The target, a DUF5130 family protein from Actinospica: MAPGEATVIESAQIQRAIKIAEKRTGLNWSVFVGDLGAEPRAEALARHGALGPAAAESVLLAVDPAKHRLEIVTGSRARKRLDDRSCALAAASMAGTFAVRDLDGGIARGILALVEHVRRG

The starting minibinder, 66 residues long: DREPWEVYPWKDDGRLIPLRVTLIEKRRDADGRVVEVILEVRIRDEDGERVFRLRLPFPRDDDDDR

The two are predicted to dock like this:
Amino acid sequence: MAPGEATVIESAQIQRAIKIAEKRTGLNWSVFVGDLGAEPRAEALARHGALGPAAAESVLLAVDPAKHRLEIVTGSRARKRLDDRSCALAAASMAGTFAVRDLDGGIARGILALVEHVRRG
Amino acid sequence: DREPWEVYPWKDDGRLIPLRVTLIEKRRDADGRVVEVILEVRIRDEDGERVFRLRLPFPRDDDDDR
């Protein structure tokens, strides 16, 4: 379990989406679902940095369902392959899916939506 | 449910543009499954606040084309 008593998603749907995303993009994709604390953006940035040397090529989706927060953190090299419009559309789509209480499906589809717009590096 | 989601994607130049996403409407098929939602997206930047609607379809198991 992640620190702060957050729950790691054990969803086969999300794990499958991550494997597809990594295979198709060469980027690292991570998901956290749980309490992001009083400063959700700062927590998401810290969790992204904790990915270590691979962080530059990593995308983290951090979701705090209780606070209705979604943080997308892209590493410096990953960010060059994803534009703001694609990130914004995927994020809005995920939030809409979360609003109908389909957290696993929203995350999985959001990852795949982002993948469709990743430029080849 | 009705409370908005705050979403923080990155902007190309590294500045953060928060999005506020609210569910406006759900559309269901004959089986009662949600197949589409209408979202209100609010964007606040240095030029002010913009609001627009986004229609989000939900794919079914039989509709997995890309």

The binder's first strand paired with the target strand around Leu70, while its other strands lay against the target helix running through Ala88, Ala92 and Gly96. All structures and outcomes here were computed from a model of the interface, not measured. Throughout, substituted residues belong to the binder, and the residues they touch to the target.

In Asp1Asn + Asp12Glu + Leu39Tyr, the original residues had grazed His68 and Arg101, hydrogen-bonded to Asp84, and rested on Gly96, respectively. This mutant was predicted to bind more loosely than the starting design. It had no reliable pose, perhaps because tyrosine crowded the helix at Gly96.

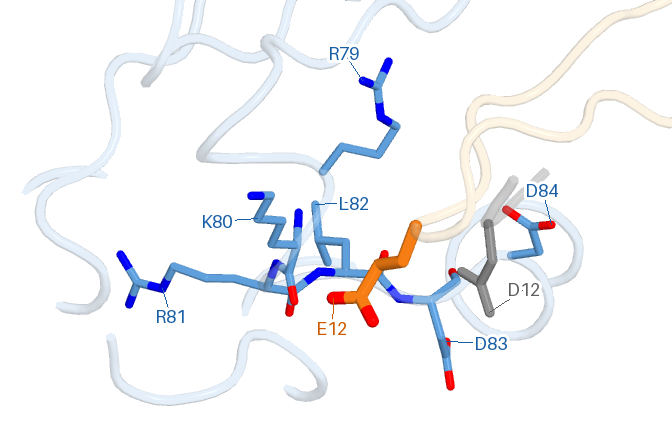
Asp12Glu overlaid on the earlier pose near target Arg79, Leu82 and Asp84, with the old side chain gray, the new one orange and target residues blue. Each close-up shows one of several predicted models, with close polar atoms joined by dashes; the text follows the consensus of the predictions, so the two can differ.

Glu6Gln + Lys11His + Lys26Met altered residues lying against Arg69, Asp84 and Val100. In the model it looked neither better nor worse, so the starting design stayed. His11 hydrogen-bonded to Arg41, Arg79 and Asp84 without net benefit. Gln6 kept the strand pairing with His68 and Leu70, which uses backbone atoms.

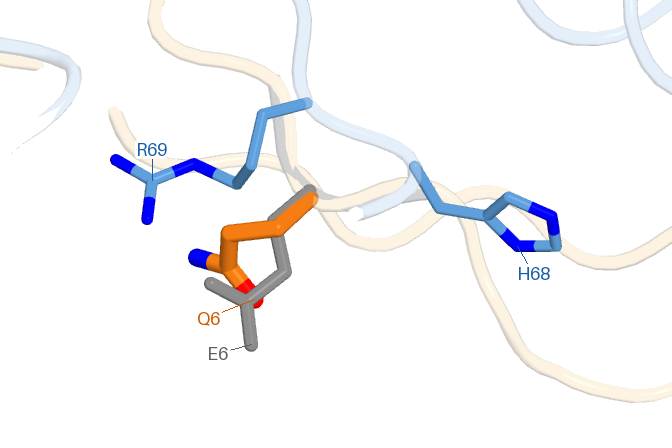
Glu6Gln beside target His68 and Arg69.

Glu6Lys + Asp12Glu + Leu39Phe changed the contacts with Arg69, Asp84 and Gly96. Its predicted affinity came out behind the running best. No dependable pose emerged; lysine may have repelled Arg69, and position 39 again carried a bulky ring.

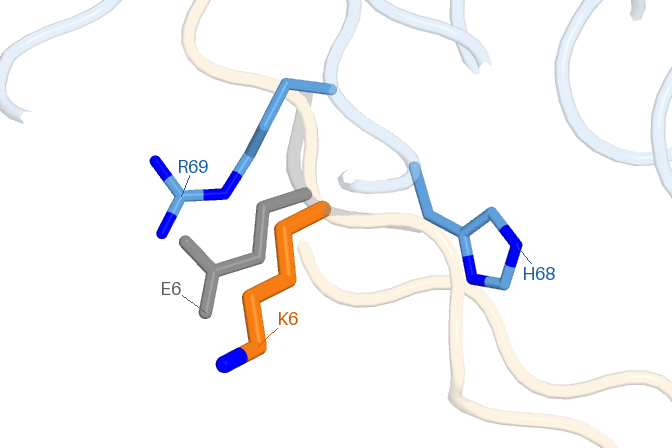
Glu6Lys beside target His68 and Arg69.

Pro4Ala + Leu16Glu + Phe58Trp replaced a glancing contact with His68, packing on Arg41, and a ring against Thr97 and Val100. The computed verdict was worsened binding. With the pose uncertain, the cause was too, though tryptophan may have been oversized.

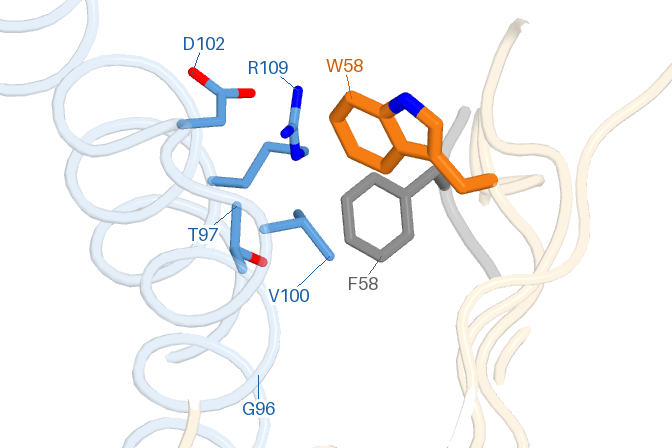
Phe58Trp overlaid on the earlier pose near target Thr97, Val100 and Arg109.

Glu6Asp + Pro9Ala + Leu39Glu shortened the side chain on Arg69, removed the proline on Cys87 and Ala88, and put a charge opposite Gly96. On this prediction, binding would be weaker. The model found no convincing pose, possibly because burying a carboxylate is costly.

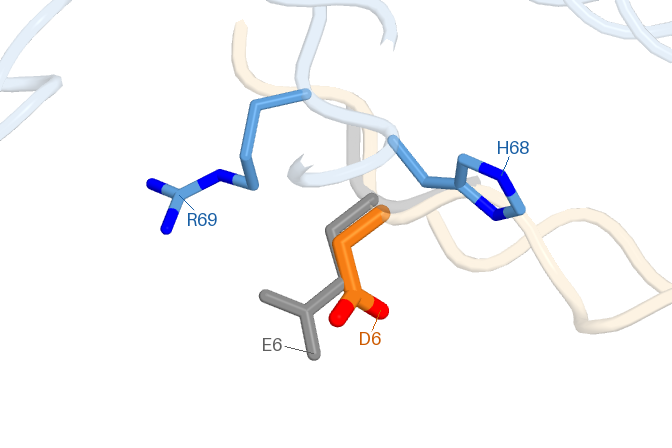
Glu6Asp beside target His68 and Arg69.

In Asp1Asn + Trp10Asn + Lys11Phe + Arg66Tyr, the middle two residues had lain on Arg79 and Asp84, while the termini touched little. The mutant was predicted to enhance affinity and became the running best. Asn10 paired its backbone with Ile72 and hydrogen-bonded to the Thr74 backbone, and Phe11 packed on Asp84 and Ala88. Longer strand pairing plausibly helped, although no substitution was tested alone.

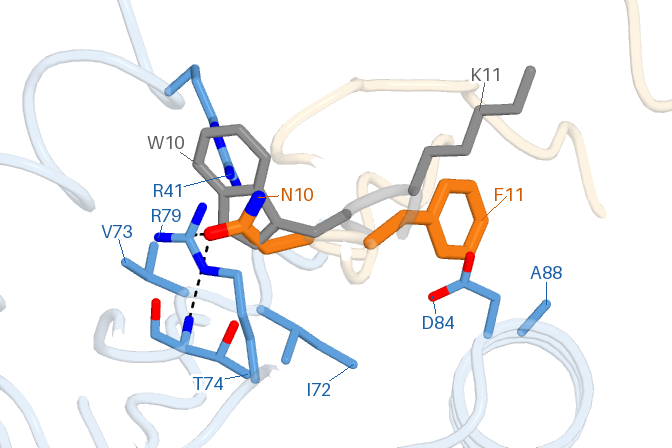
Trp10Asn + Lys11Phe near target Ile72, Thr74, Arg79, Asp84 and Ala88.

Phe11Arg + Leu23Tyr + Phe58Met exchanged hydrophobic side chains covering Asp84 and Ala88, Ala99, and Thr97 and Val100. The model rated it likely looser than the running best. Tyr23 still met Ala99, but Arg11 only brushed Arg79 and Asp84, and Met58 lost Val100, suggesting that reduced packing mattered.

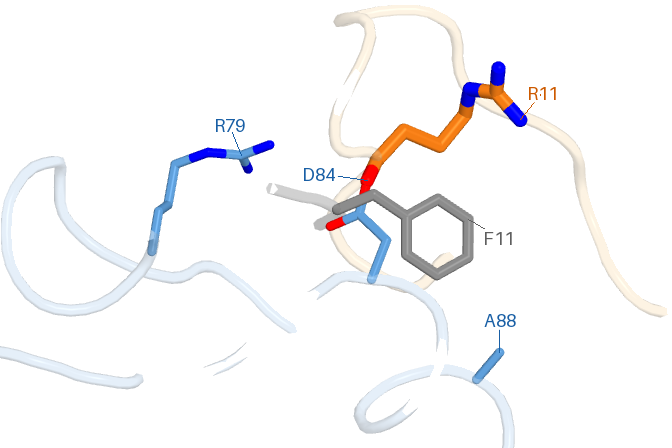
Phe11Arg near target Arg79, Asp84 and Ala88.

Glu3Asp + Val7Thr + Leu56Phe involved a backbone bond to His68, a valine on Leu70 and Ala91, and a leucine on Ser93 and Gly96. It looked a much worse binder in the prediction and had no reliable pose. Threonine resembles valine in shape, but its hydroxyl may have been unwelcome between nonpolar neighbors.

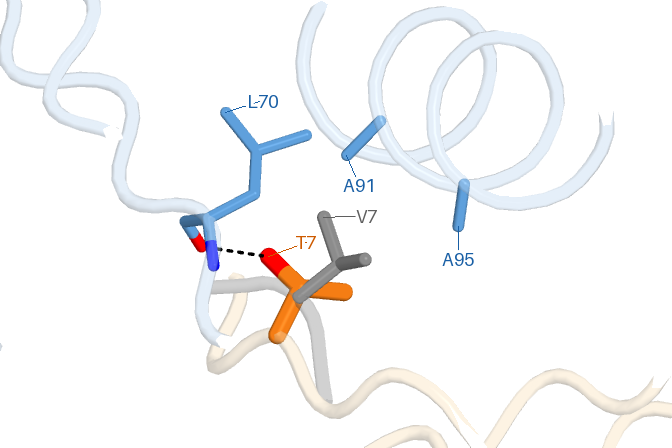
Val7Thr near target Leu70, Ala91 and Ala95.

Trp5Ser + Glu6Lys + Val34Ile removed a ring touching Val63, Pro65, His68, Arg69, Ala95 and Phe98, reversed the charge beside Arg69, and altered a faint Val100 contact. Its computed affinity came out far behind. The pose was no longer trustworthy, probably in part because serine could not fill the tryptophan's space.

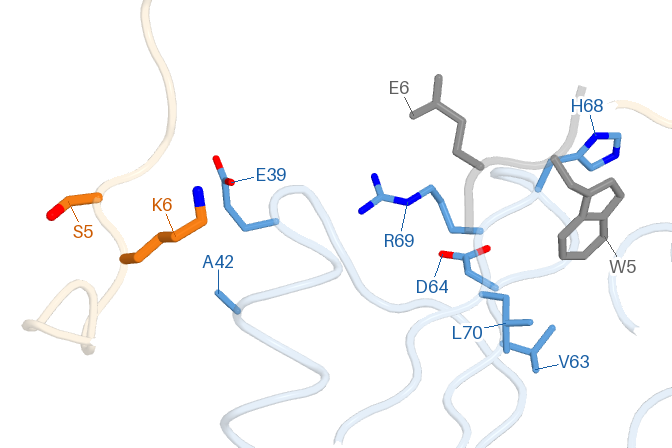
Trp5Ser + Glu6Lys overlaid on the earlier pose near target Val63, His68 and Arg69.

In Leu23His + Leu56Met + Tyr66Phe, the leucines had covered Ala99 and the Ser93 and Gly96 patch, while the tyrosine had no lasting partner. The predicted verdict was greatly worsened binding. No firm pose remained to explain it, though polar histidine may have suited Ala99 poorly.

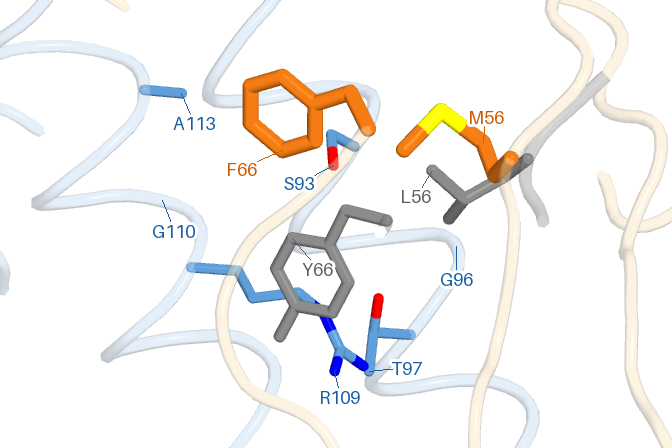
Leu56Met + Tyr66Phe with target Ser93, Gly96, Thr97 and Arg109.

Tyr8Arg + Asp12Gly + Pro59Ile replaced a tyrosine lying across Arg69 and Glu71, an aspartate whose backbone bonded to Asp84, and a proline without steady contacts. On this prediction, binding would be much stronger, and the mutant became the running best. Arg8 kept the strand pairing and formed a salt bridge with Glu71, despite the like charge of Arg69 nearby. Gly12 added backbone bonds to Arg79 and Leu82, while Ile59 stayed unengaged. The salt bridge and glycine's freedom to fit a tight turn may both have contributed.

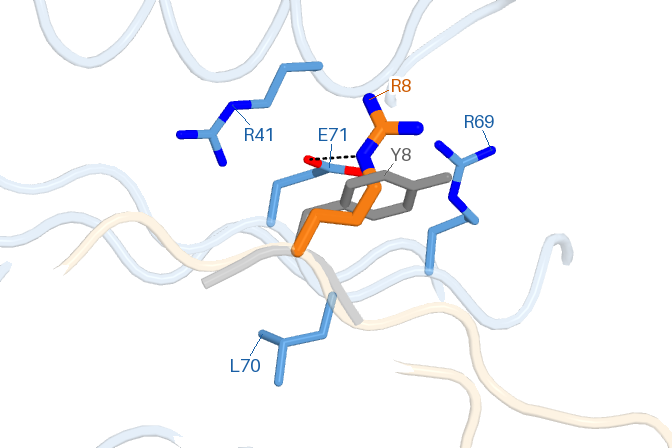
Tyr8Arg among target Arg41, Arg69, Leu70 and Glu71.

Trp5Val + Glu6Asp + Arg8Leu changed the ring reaching Phe98, the side chain on Arg69, and the partner of Glu71. It was predicted to reduce affinity sharply and gave no credible pose. A small residue at position 5 and the forfeited salt bridge were both plausible causes.

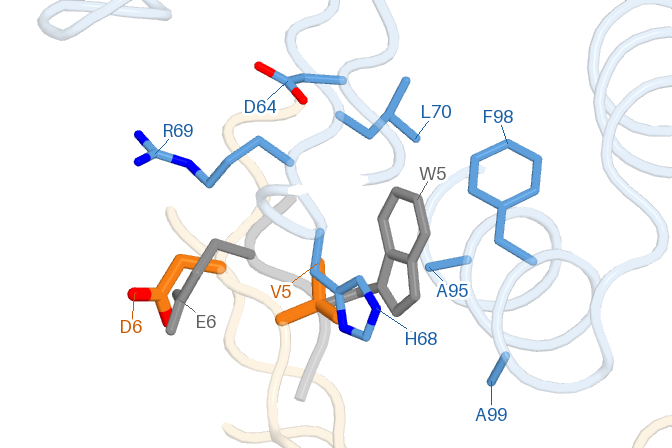
Trp5Val + Glu6Asp overlaid on the earlier pose near target His68, Arg69, Ala95 and Phe98.

Asp13Glu + Arg15Met + Val41Ala altered two charged residues near Asp84 and a valine on Ala92. The model made it likely far looser than the running best, with no settled pose. These modest contacts hardly explained so large a drop, though alanine may have left a gap.

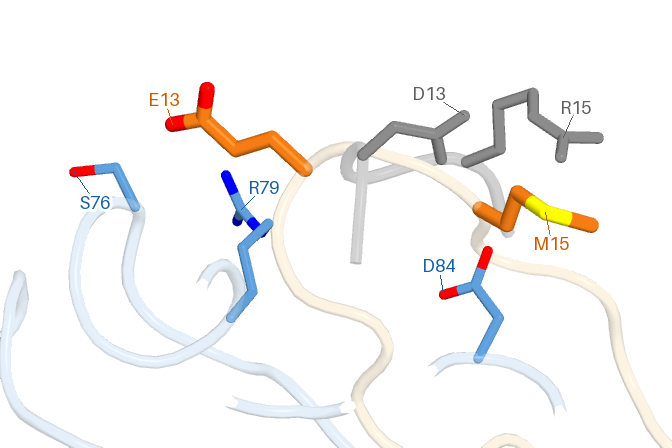
Asp13Glu + Arg15Met overlaid on the earlier pose near target Ser76, Arg79 and Asp84.

Leu54Arg + Leu56Gln + Phe58Ile replaced hydrophobic residues on Leu89, Ser93, and Thr97 and Val100. It looked a better binder in the prediction and became the running best. Arg54 hydrogen-bonded to Ser93, Gln56 to both Ser93 and Thr97, and Ile58 retained Val100. The binder's Ile59 also gained a backbone bond to Arg109. Polar partners seemed to suit the two hydroxyls on this helix.

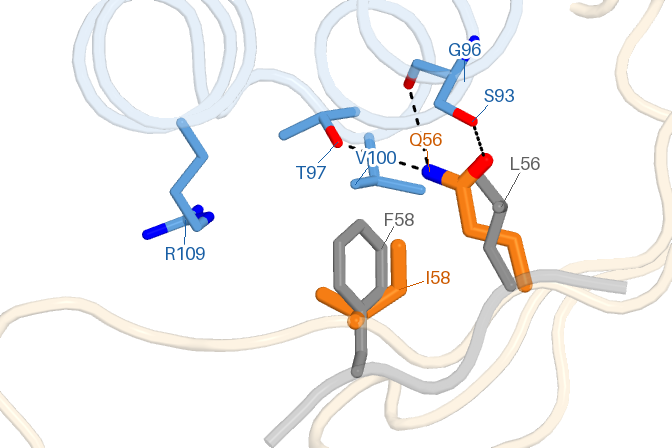
Leu56Gln + Phe58Ile near target Ser93, Thr97, Val100 and Arg109.

Glu6Tyr + Leu19Lys + Phe52Leu changed residues packed on Arg69, on Ala88 and Ala92, and on Leu89. Its predicted affinity fell far behind the running best. The pose became unreliable, perhaps because the two alanines offered nothing to offset lysine's charge.

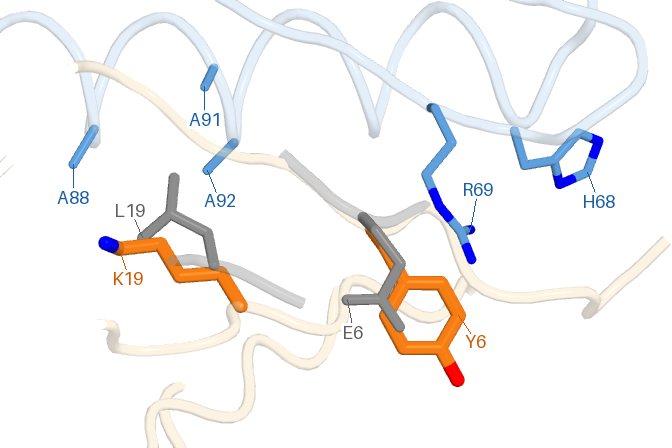
Glu6Tyr + Leu19Lys near target Arg69, Ala88 and Ala92.

In Arg2His + Glu6Leu + Ile43Leu, the arginine had no steady partner, the glutamate lay on Arg69, and the isoleucine grazed Leu89. The computed verdict was much poorer binding. Leu6 preserved the strand pairing, but Leu43 lost touch with the target, and the binder's Phe11 lost Ile72, Thr74 and Leu82. That lost packing may have mattered, though its origin was unclear.

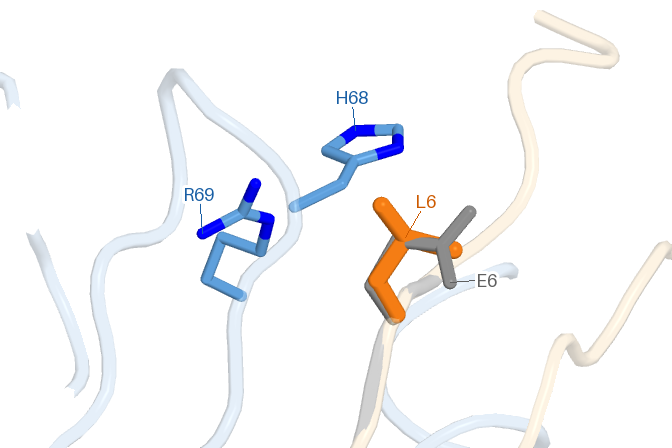
Glu6Leu beside target His68 and Arg69.

Glu6Asp + Phe11Trp + Leu23Phe altered the contacts with Arg69 and Ala99, and a ring now nestled among Ile72, Thr74, Leu82, Asp84, Cys87 and Leu114. On this prediction, binding would be weaker. Asp6 and Phe23 kept their contacts, while Trp11 traded Thr74 for Ala91. The binder's Val7, Asn10 and Gly12 each lost a contact, suggesting that the larger ring nudged its neighbors aside.

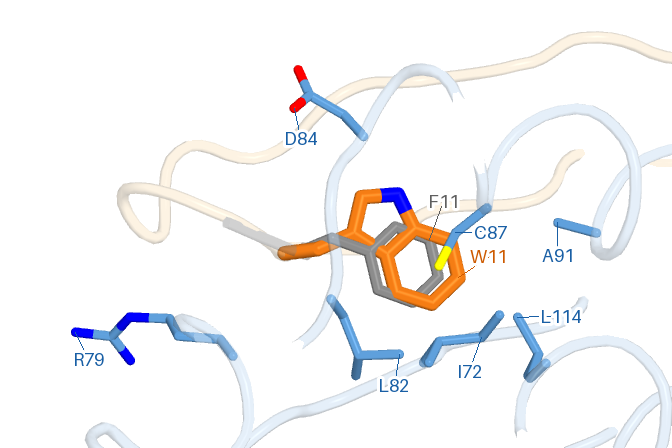
Phe11Trp among target Ile72, Leu82, Cys87, Ala91 and Leu114.

The best design overall combined Asp1Asn + Trp10Asn + Lys11Phe + Arg66Tyr, Tyr8Arg + Asp12Gly + Pro59Ile, and Leu54Arg + Leu56Gln + Phe58Ile. It had a confidently modelled interface and was predicted to bind far better than the start.

Its sequence: NREPWEVRPNFGDGRLIPLRVTLIEKRRDADGRVVEVILEVRIRDEDGERVFRRRQPIIRDDDDDY

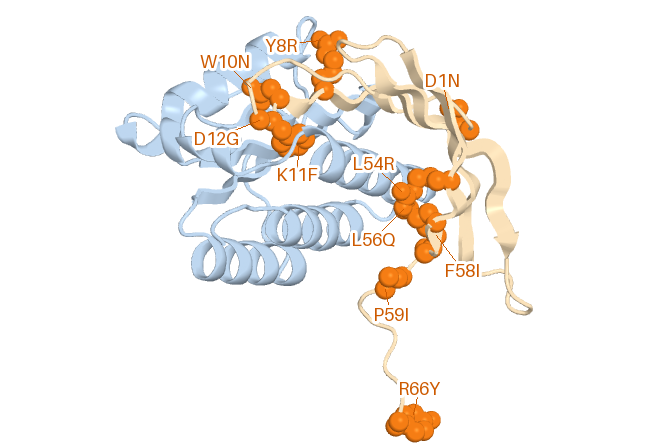
The whole final complex, with the target pale blue, the binder pale orange and side chains differing from the start as orange spheres.

Substitutions always came in groups, so preferences at single positions remain inferences. The predictions favored a binder strand paired with the target from His68 to Thr74, with Trp5 and Val7 supplying hydrophobic packing, glutamate or glutamine at position 6, Arg8 facing target Glu71, and Asn10 bonding to target Thr74. In the following loop, they favored Phe11 among the target's Ile72, Leu82 and Leu114, then a flexible Gly12. Against the target helix, they favored aliphatic side chains at binder positions 19, 23, 39, 41 and 58, with hydrogen-bonding ones at 54 and 56 to meet the target's Ser93 and Thr97. They argued against shrinking Trp5, putting arginine or tryptophan at position 11, placing rings at 23 or 39, and setting charges against the helix's small nonpolar residues.